The starting design is a 66-residue minibinder that lays two strands and parts of two helices against a DUF1795 domain-containing protein from Fodinicola.

The target: MTETLVTYHHPTNEFSLKLPENWDLVEDPQPGVALVALEPDRDGVFRCNLVVSVDVVPEGLDLGGWQAGAETMMREAMPDFLLIDLDEVEIGGRPAMYRLAHHLVPDQGAVTMAQWMFLRSGRGFTLTGSVGTMEYAYRADFFTDVATSVRFDGEDD

The starting binder: KKKKKKKFVFILNLGGGGMMFFIVDDDNYDEVMEFLEELYEYADEELKENVEEAMKYLEEMKEEFE

Folding the sequences together gives this model.
Amino acid sequence: MTETLVTYHHPTNEFSLKLPENWDLVEDPQPGVALVALEPDRDGVFRCNLVVSVDVVPEGLDLGGWQAGAETMMREAMPDFLLIDLDEVEIGGRPAMYRLAHHLVPDQGAVTMAQWMFLRSGRGFTLTGSVGTMEYAYRADFFTDVATSVRFDGEDD
Amino acid sequence: KKKKKKKFVFILNLGGGGMMFFIVDDDNYDEVMEFLEELYEYADEELKENVEEAMKYLEEMKEEFE
């Protein structure tokens, strides 16, 4: 992988992260989805992608509780869901929940998702990196580099 | 100029970081919709709401690209 990472800023949802310069970006494609970044298309190959989603998180629900509820929903909805790793980590001096999971996508095969969940002022932000499971080893460090670059507006570096 | 195969990104958004990413085209649209319909049938109430909304959005996107 030789792509150059450049800073992308999403003004409406007030976050930034570093993304590959040559990936296709779609801003606000669906409700609750702030950004999709996609590896250049290759026929017959699951496109590696990065998604930032934004949710309203109820008062009193902390990072662990929000993660637990989301995990329950994923187990119910996603074919062959398998949790591989779950850990609280620190990014930019703030806690994030890291989740690594496997699932099947109908017609598209086995996918591995690396996710980082952040709570900010009653909103939950989730960065999701998805890639075909056979290729995850080649993308793991890339996903971590992107996640480590996440910043929220009004925060000091 | 040539007519390109229409493809679009669709995300089943379950909330709370739960999501499935799809690239949808004419060849797989029915299979994706069937998955959502089956999920809707067996889901609890909270998941049913998410899936119903996703199915409506998928239909809207399909119409835009047809």

Every structure and every verdict on binding here is computed, and none is measured.

Let's see how it sits. The binder's V9, I11, M19 and F21 cover hydrophobic strand residues of the target, including L38 and V51. Between the binder's strands, a glycine-rich turn makes backbone hydrogen bonds to target D55 and Q115. Binder L14 and L47 rest against a target helix at M73 and A77, while binder M20, F22 and F35 meet the target's loops around P79 and P106. Each step is compared with the best design so far, which we'll call the baseline.

## Step 1

K7E+I11V+M20K+L47K renders the binder less sticky toward the target in the model. On the binder's first strand, V11 no longer reaches target V51. On the second, K20 gives up target P79 and V105 for polar contacts, including a salt bridge to D80. Binder E7 pairs with target R47 but faces like-charged D41, and binder K47 pairs with target E76. The new salt bridges apparently cannot repay the lost hydrophobic contact, though we can't single out one change.

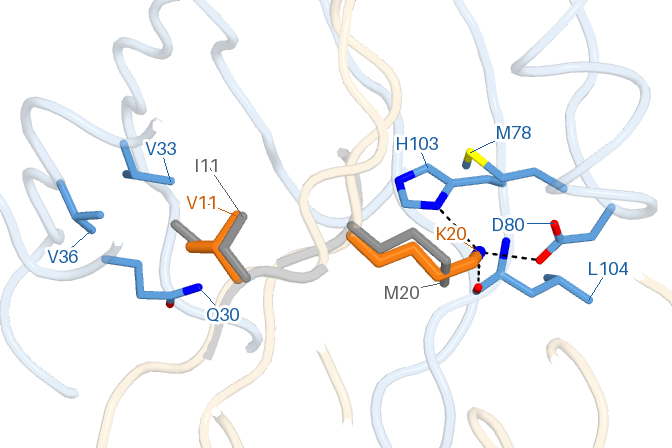
M20K and I11V with target Q30, V33, M78, D80 and H103, with old side chains gray, new ones orange and target residues blue. Dashes in these pictures mark polar contacts in a single prediction; the text follows the consensus of the predictions, so the two can differ.

## Step 2

As for E46Q, the binder is predicted to hold the target about as tightly as the baseline. This residue in the binder's second helix leans on target M73 either way, so its charge seems to matter little. We keep the starting design.

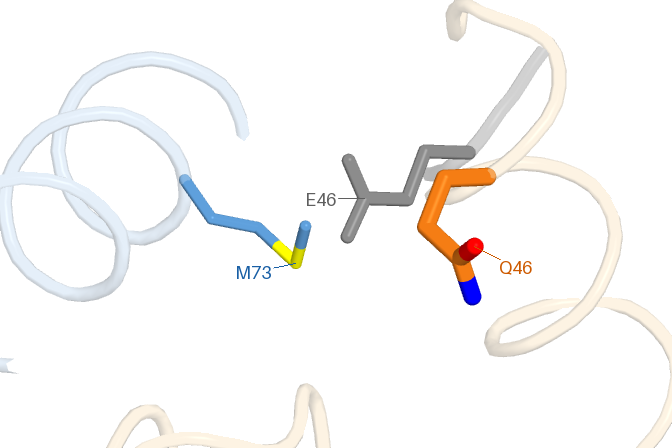
E46Q beside target M73.

## Step 3

K7R+F10Y+N13I+F22W comes out as strongly unfavorable for predicted binding. In the baseline, binder K7 pairs with target D41, binder F22 covers target V105 and P106, and binder F10 and N13 only skim the target's loop from Q30 to V33. The variant cannot be placed reliably, so there are no new contacts to explain the loss.

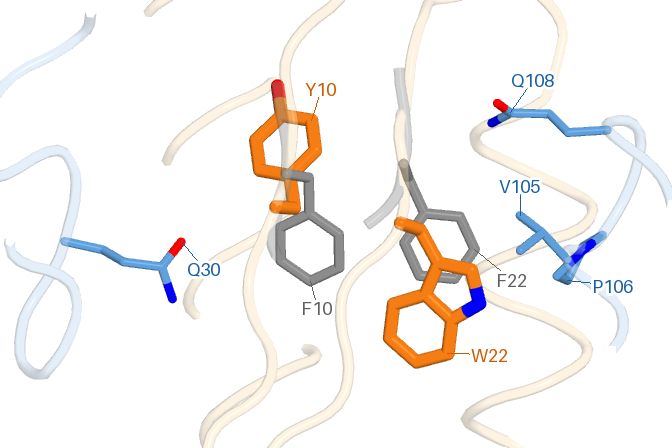
F22W and F10Y with target Q30, V105, P106 and Q108.

## Step 4

Following G17Q, the binder is expected to bind far less tightly. G17 sits in the binder's turn, its backbone hydrogen-bonded to target Q115, and with glutamine there no dependable complex emerges. Glycine fits tight spaces and adopts backbone angles that other residues resist, and this turn probably needs one or both properties.

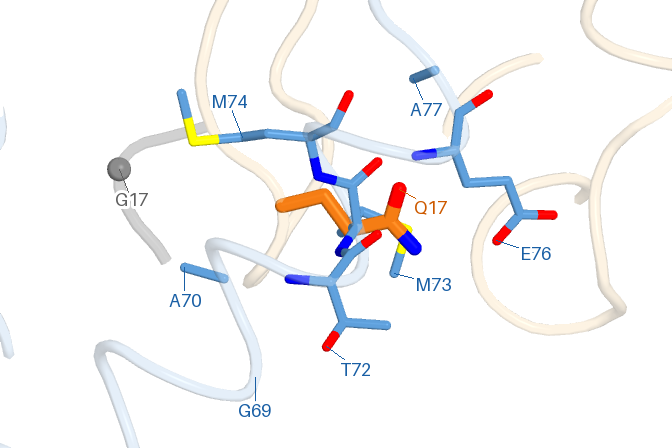
G17Q laid onto the earlier design's pose, near target A70, M73, M74 and A77.

## Step 5

With L14M+G18N+E31A+F35Y, predicted binding is sharply reduced. The baseline has binder L14 against target M73 and A77, G18 grazing target M74 and R99, E31 near target D107, and F35 on target P79 and P106. Again the variant's placement is uncertain. Crowding at binder position 18 is plausible, but unproven among four changes.

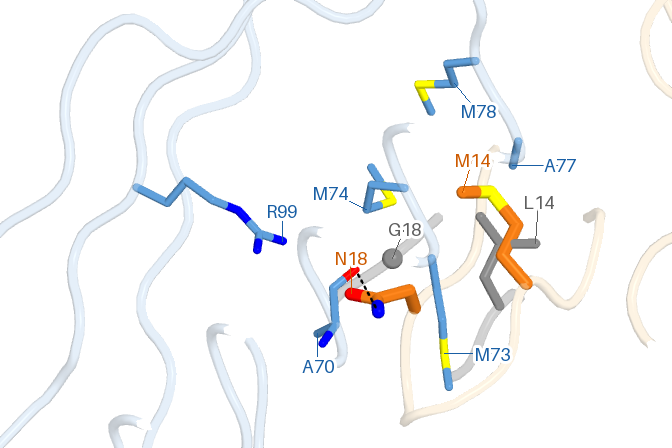
G18N and L14M with target M73, M74, A77, M78 and R99.

## Step 6

F10P+L14V+E31R+E46K makes the modelled binder much less sticky. Binder V14 trades target M73 for M74, while binder P10 and K46 fall out of contact with target Q30 and M73. Binder R31 gains a salt bridge to target D107, but the binder's strands lose target V51 and T128, and its turn loses D55. Proline lacks a backbone amide hydrogen and may distort the first strand, though it isn't tested alone.

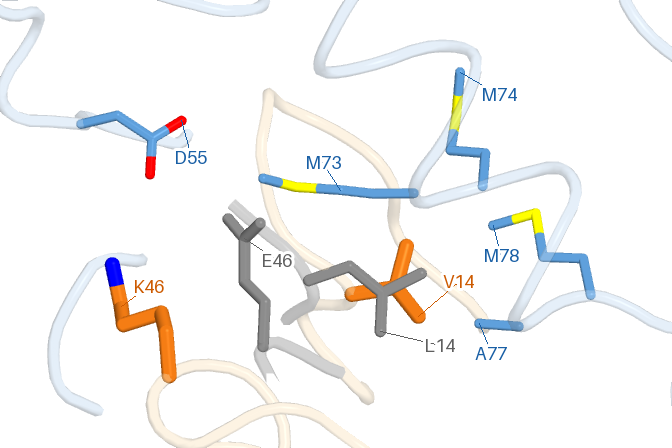
L14V and E46K with target D55, M73, M74 and A77.

## Step 7

Turning to F22V+E31D+E46D+L47V, the prediction is a looser grip. Every side chain gets shorter. Binder V22 loses target P106, binder D46 loses target M73, and binder V47 loses target E76 and A77, while binder D31 still faces like-charged target D107. Backbone hydrogen bonds appear to target P31 and D55, but seemingly don't make up for the thinner packing.

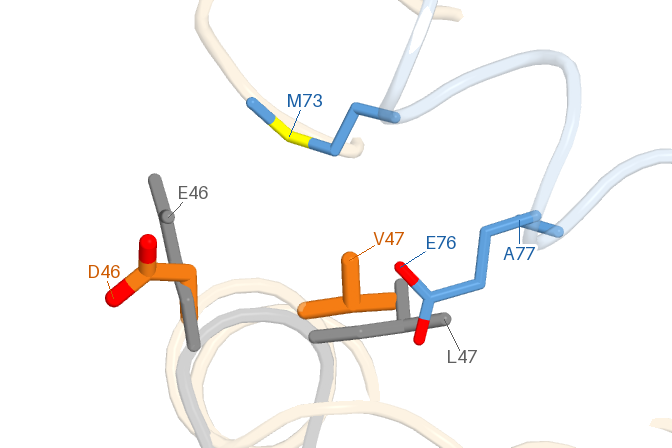
L47V and E46D with target M73, E76 and A77.

## Step 8

L14F is computed to be favorable for binding. At this spot on the binder's first strand, leucine touches target M73 and A77, and phenylalanine adds M74 and M78. Flexible methionines mold well around an aromatic ring, so the gain likely comes from filling this hydrophobic patch more completely. L14F becomes the baseline.

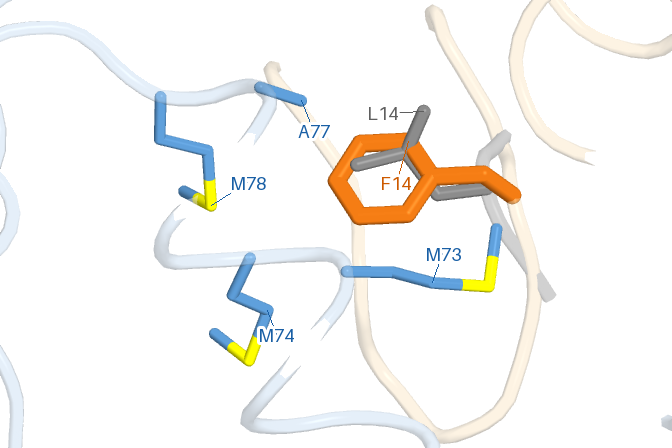
L14F among target M73, M74, A77 and M78.

## Step 9

Following F10M+F22Y+A43G+E53D, we expect the binder to bind much less tightly. Binder M10 still brushes target Q30, and binder Y22 still covers target V105 and P106. Binder G43 loses a faint touch on target E76, and binder position 53 stays outside the interface. These contacts don't explain so large a drop.

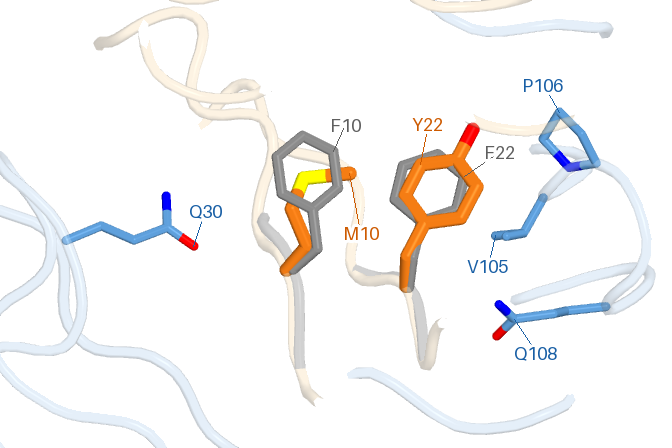
F22Y and F10M with target Q30, V105 and P106.

## Step 10

With G16H, modelled binding is reduced. In the current baseline, the backbone of this turn glycine hydrogen-bonds to target D55 and R99. Histidine keeps D55, and both touches and hydrogen-bonds to target W66, but it loses R99. The backbone's fit seems to be worth more here than an added side chain.

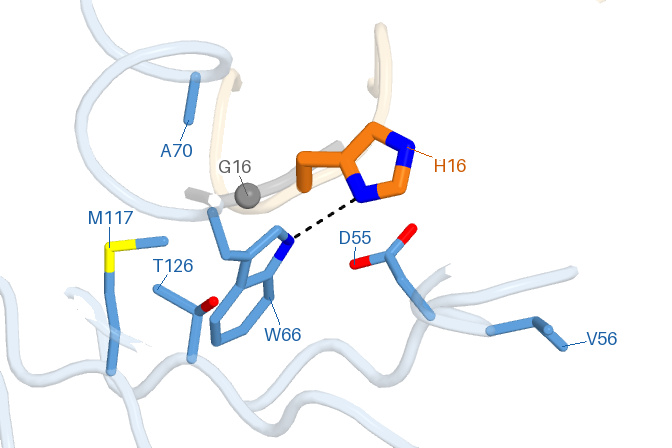
G16H with target D55, W66, A70 and M117.

## Step 11

E46K leaves the binder about as sticky as the baseline in the prediction. The charge reverses and the contact with target M73 lapses, at no clear cost. That suggests binder position 46 is peripheral, and that the other changes account for the drop in step 6. The baseline stays.

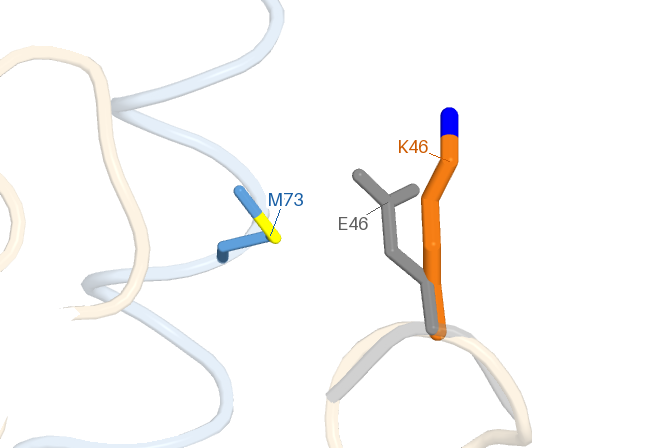
E46K near target M73.

## Step 12

As for F35V, the binder is predicted to bind more loosely. From the binder's first helix, phenylalanine spans target P79 and P106, whereas valine reaches only P106. Binder M20 also loses target H103 and V105, and binder F22 loses P106, although new contacts form with target V36. The ring probably both covers the prolines and braces its neighbors.

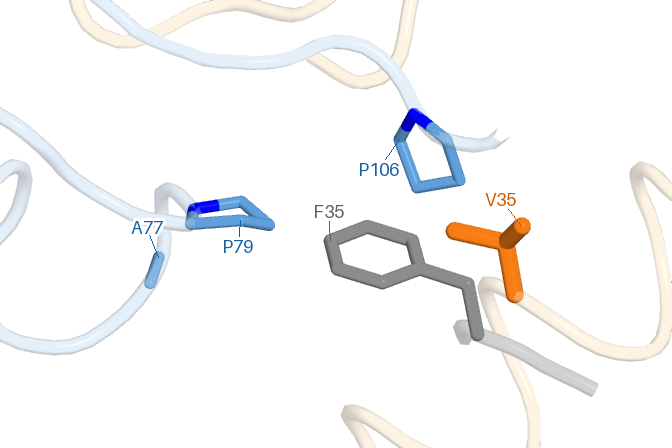
F35V with target A77, P79 and P106.

## Step 13

F14L+G18F+F22Y+E31A is strongly unfavorable for computed binding. Binder F18 takes over the target patch of M73, M74, A77 and M78, leaving binder L14 just grazing M73. Binder Y22 keeps its contacts, binder A31 mostly withdraws from target D107, and the turn loses its bond to target R99. Covering the same patch from another position may disturb the turn, but the changes aren't separated.

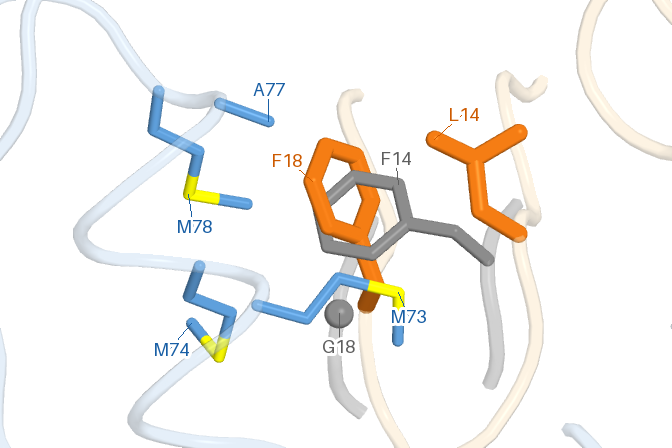
G18F and F14L with target M73, M74, A77 and M78.

## Step 14

Following G15P+F21P+F22Q+M61S, the binder is expected to bind far less tightly. In the baseline, binder G15 lies near target D55 and A70, F21 meets target L38, F46 and N49, F22 covers target V105 and P106, and M61 touches target Q30. No trustworthy arrangement is found for the variant. Putting prolines into both strands while removing two aromatic rings could upset fold and interface alike.

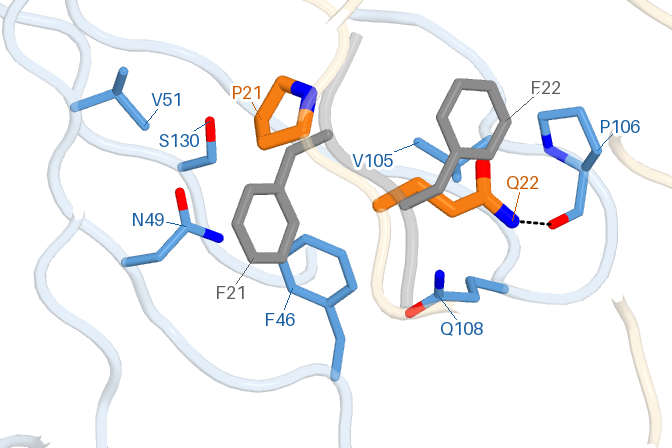
F21P and F22Q with target F46, N49, V105 and P106.

## Step 15

With I11T+F22W+I23L+D44R, predicted binding is essentially unaltered. Binder T11 exchanges hydrophobic contact with target V33 and V51 for another hydrogen bond to Q30. Binder W22 adds target Q108 and a hydrogen bond to the backbone of P106. Binder L23 reaches target R47, and binder R44 replaces repulsion from target E76 with a salt bridge. Elsewhere, contacts with target D41 and F46 disappear. Gains and losses may cancel, and we keep the baseline.

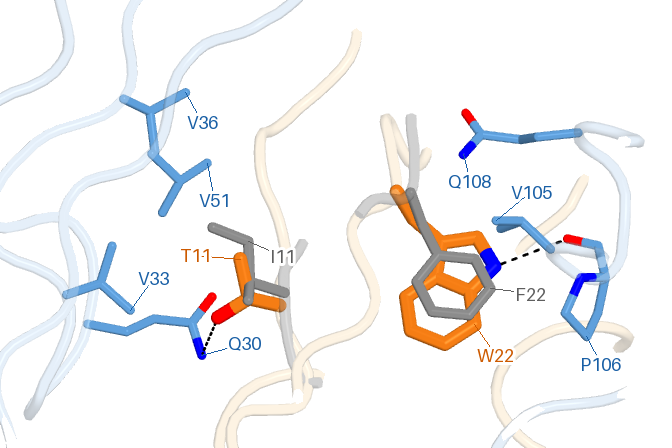
F22W and I11T with target Q30, V33, V51, P106 and Q108.

## Step 16

I23E+E31L+V32I+N50H renders the modelled binder stickier. On the binder's second strand, E23 keeps the backbone bond to target Q108 and adds a salt bridge to target R47, despite the nearby acid D41. Binder L31 touches target D107 without glutamate's repulsion. Binder I32 stays out of contact, and binder H50, like the asparagine, only skims target M73. Better charge matching is a reasonable explanation, though the credit is shared. All four changes enter the baseline.

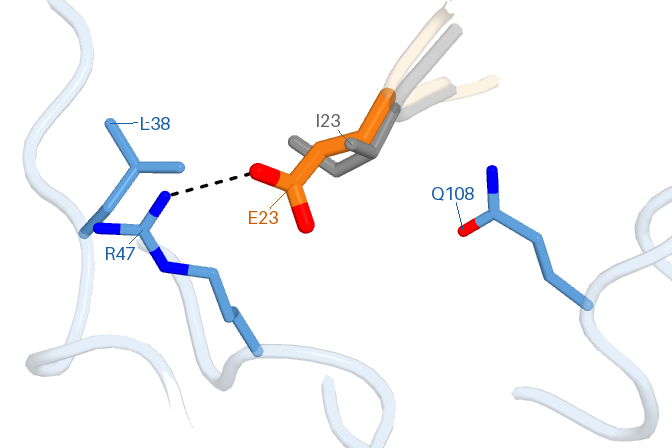
I23E with target L38, R47 and Q108.

## Step 17

Turning to D44S, the predicted grip matches the baseline. In the loop between the binder's helices, serine replaces a like-charge encounter with target E76 by hydrogen bonds to it. That sounds helpful, but polar contacts often gain little when water competes for them. We don't carry it forward.

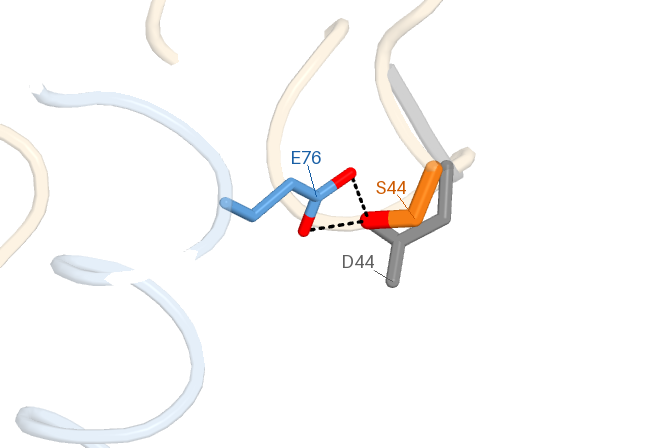
D44S beside target E76.

## Step 18

F10M+F35A+E46I+L47I comes out as unfavorable for predicted binding. Binder A35 loses target P79, and binder I46 loosens its contact with target M73, while binder M10 and I47 keep their partners. Binder F14 also slips off target M74 and M78. The result echoes step 12, where shrinking F35 alone is costly.

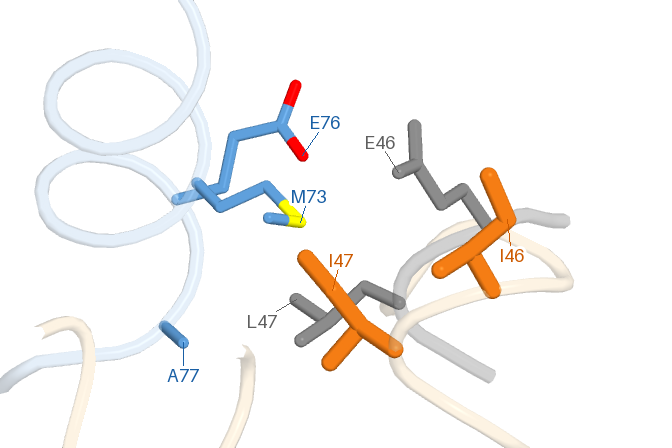
L47I and E46I with target M73, E76 and A77.

## Step 19

Following H50W, the binder is expected to bind about as tightly as the baseline. From the binder's second helix, histidine grazes target M73, and tryptophan grazes both M73 and D55. A larger ring seems to offer little without a snug fit, so H50 stays.

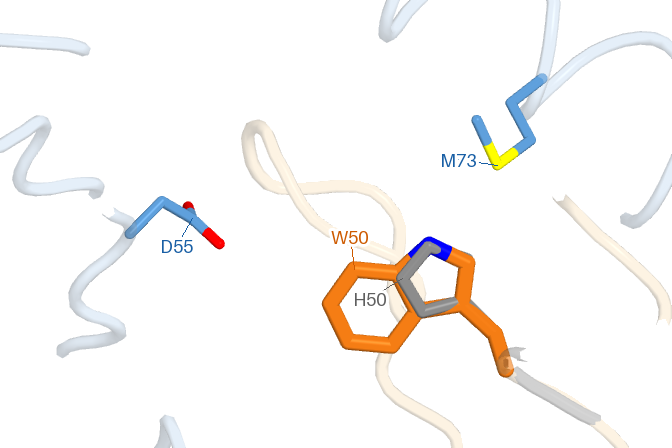
H50W near target D55 and M73.

## What the target wants

The best design is the one from step 16, carrying L14F+I23E+E31L+V32I+N50H. It is predicted to bind better than the start, with a confidently modelled interface.

Its sequence: KKKKKKKFVFILNFGGGGMMFFEVDDDNYDLIMEFLEELYEYADEELKEHVEEAMKYLEEMKEEFE

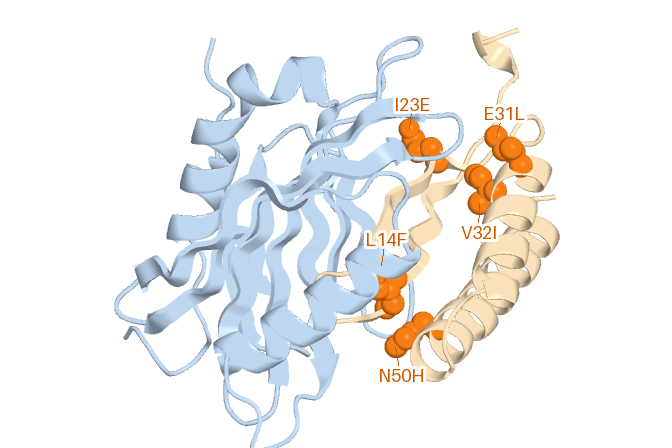
The whole final complex, with the target pale blue, the binder pale orange and the side chains that differ from the start as orange spheres.

The predictions favor aromatic rings at binder position 14, against the target's methionine-rich helix, and at position 35, across target P79 and P106. They also favor glycine at binder positions 16 and 17, where the backbone bonds to target D55, R99 and Q115. Single changes support each of these.

The best design also keeps hydrophobic side chains at binder positions 9, 11, 19, 21 and 47, along with M20 and F22 by target V105. Here the evidence is less direct, and T11 and W22 are tolerated within one combination. Glutamate at binder position 23, facing target R47, and leucine at 31, beside target D107, are favored as part of a group. Binder positions 44, 46 and 50 accept varied side chains with little predicted effect.

The predictions argue against side chains in the glycine turn and against shrinking the aromatic anchors. More tentatively, they discourage prolines in the strands and trading hydrophobic packing for extra salt bridges.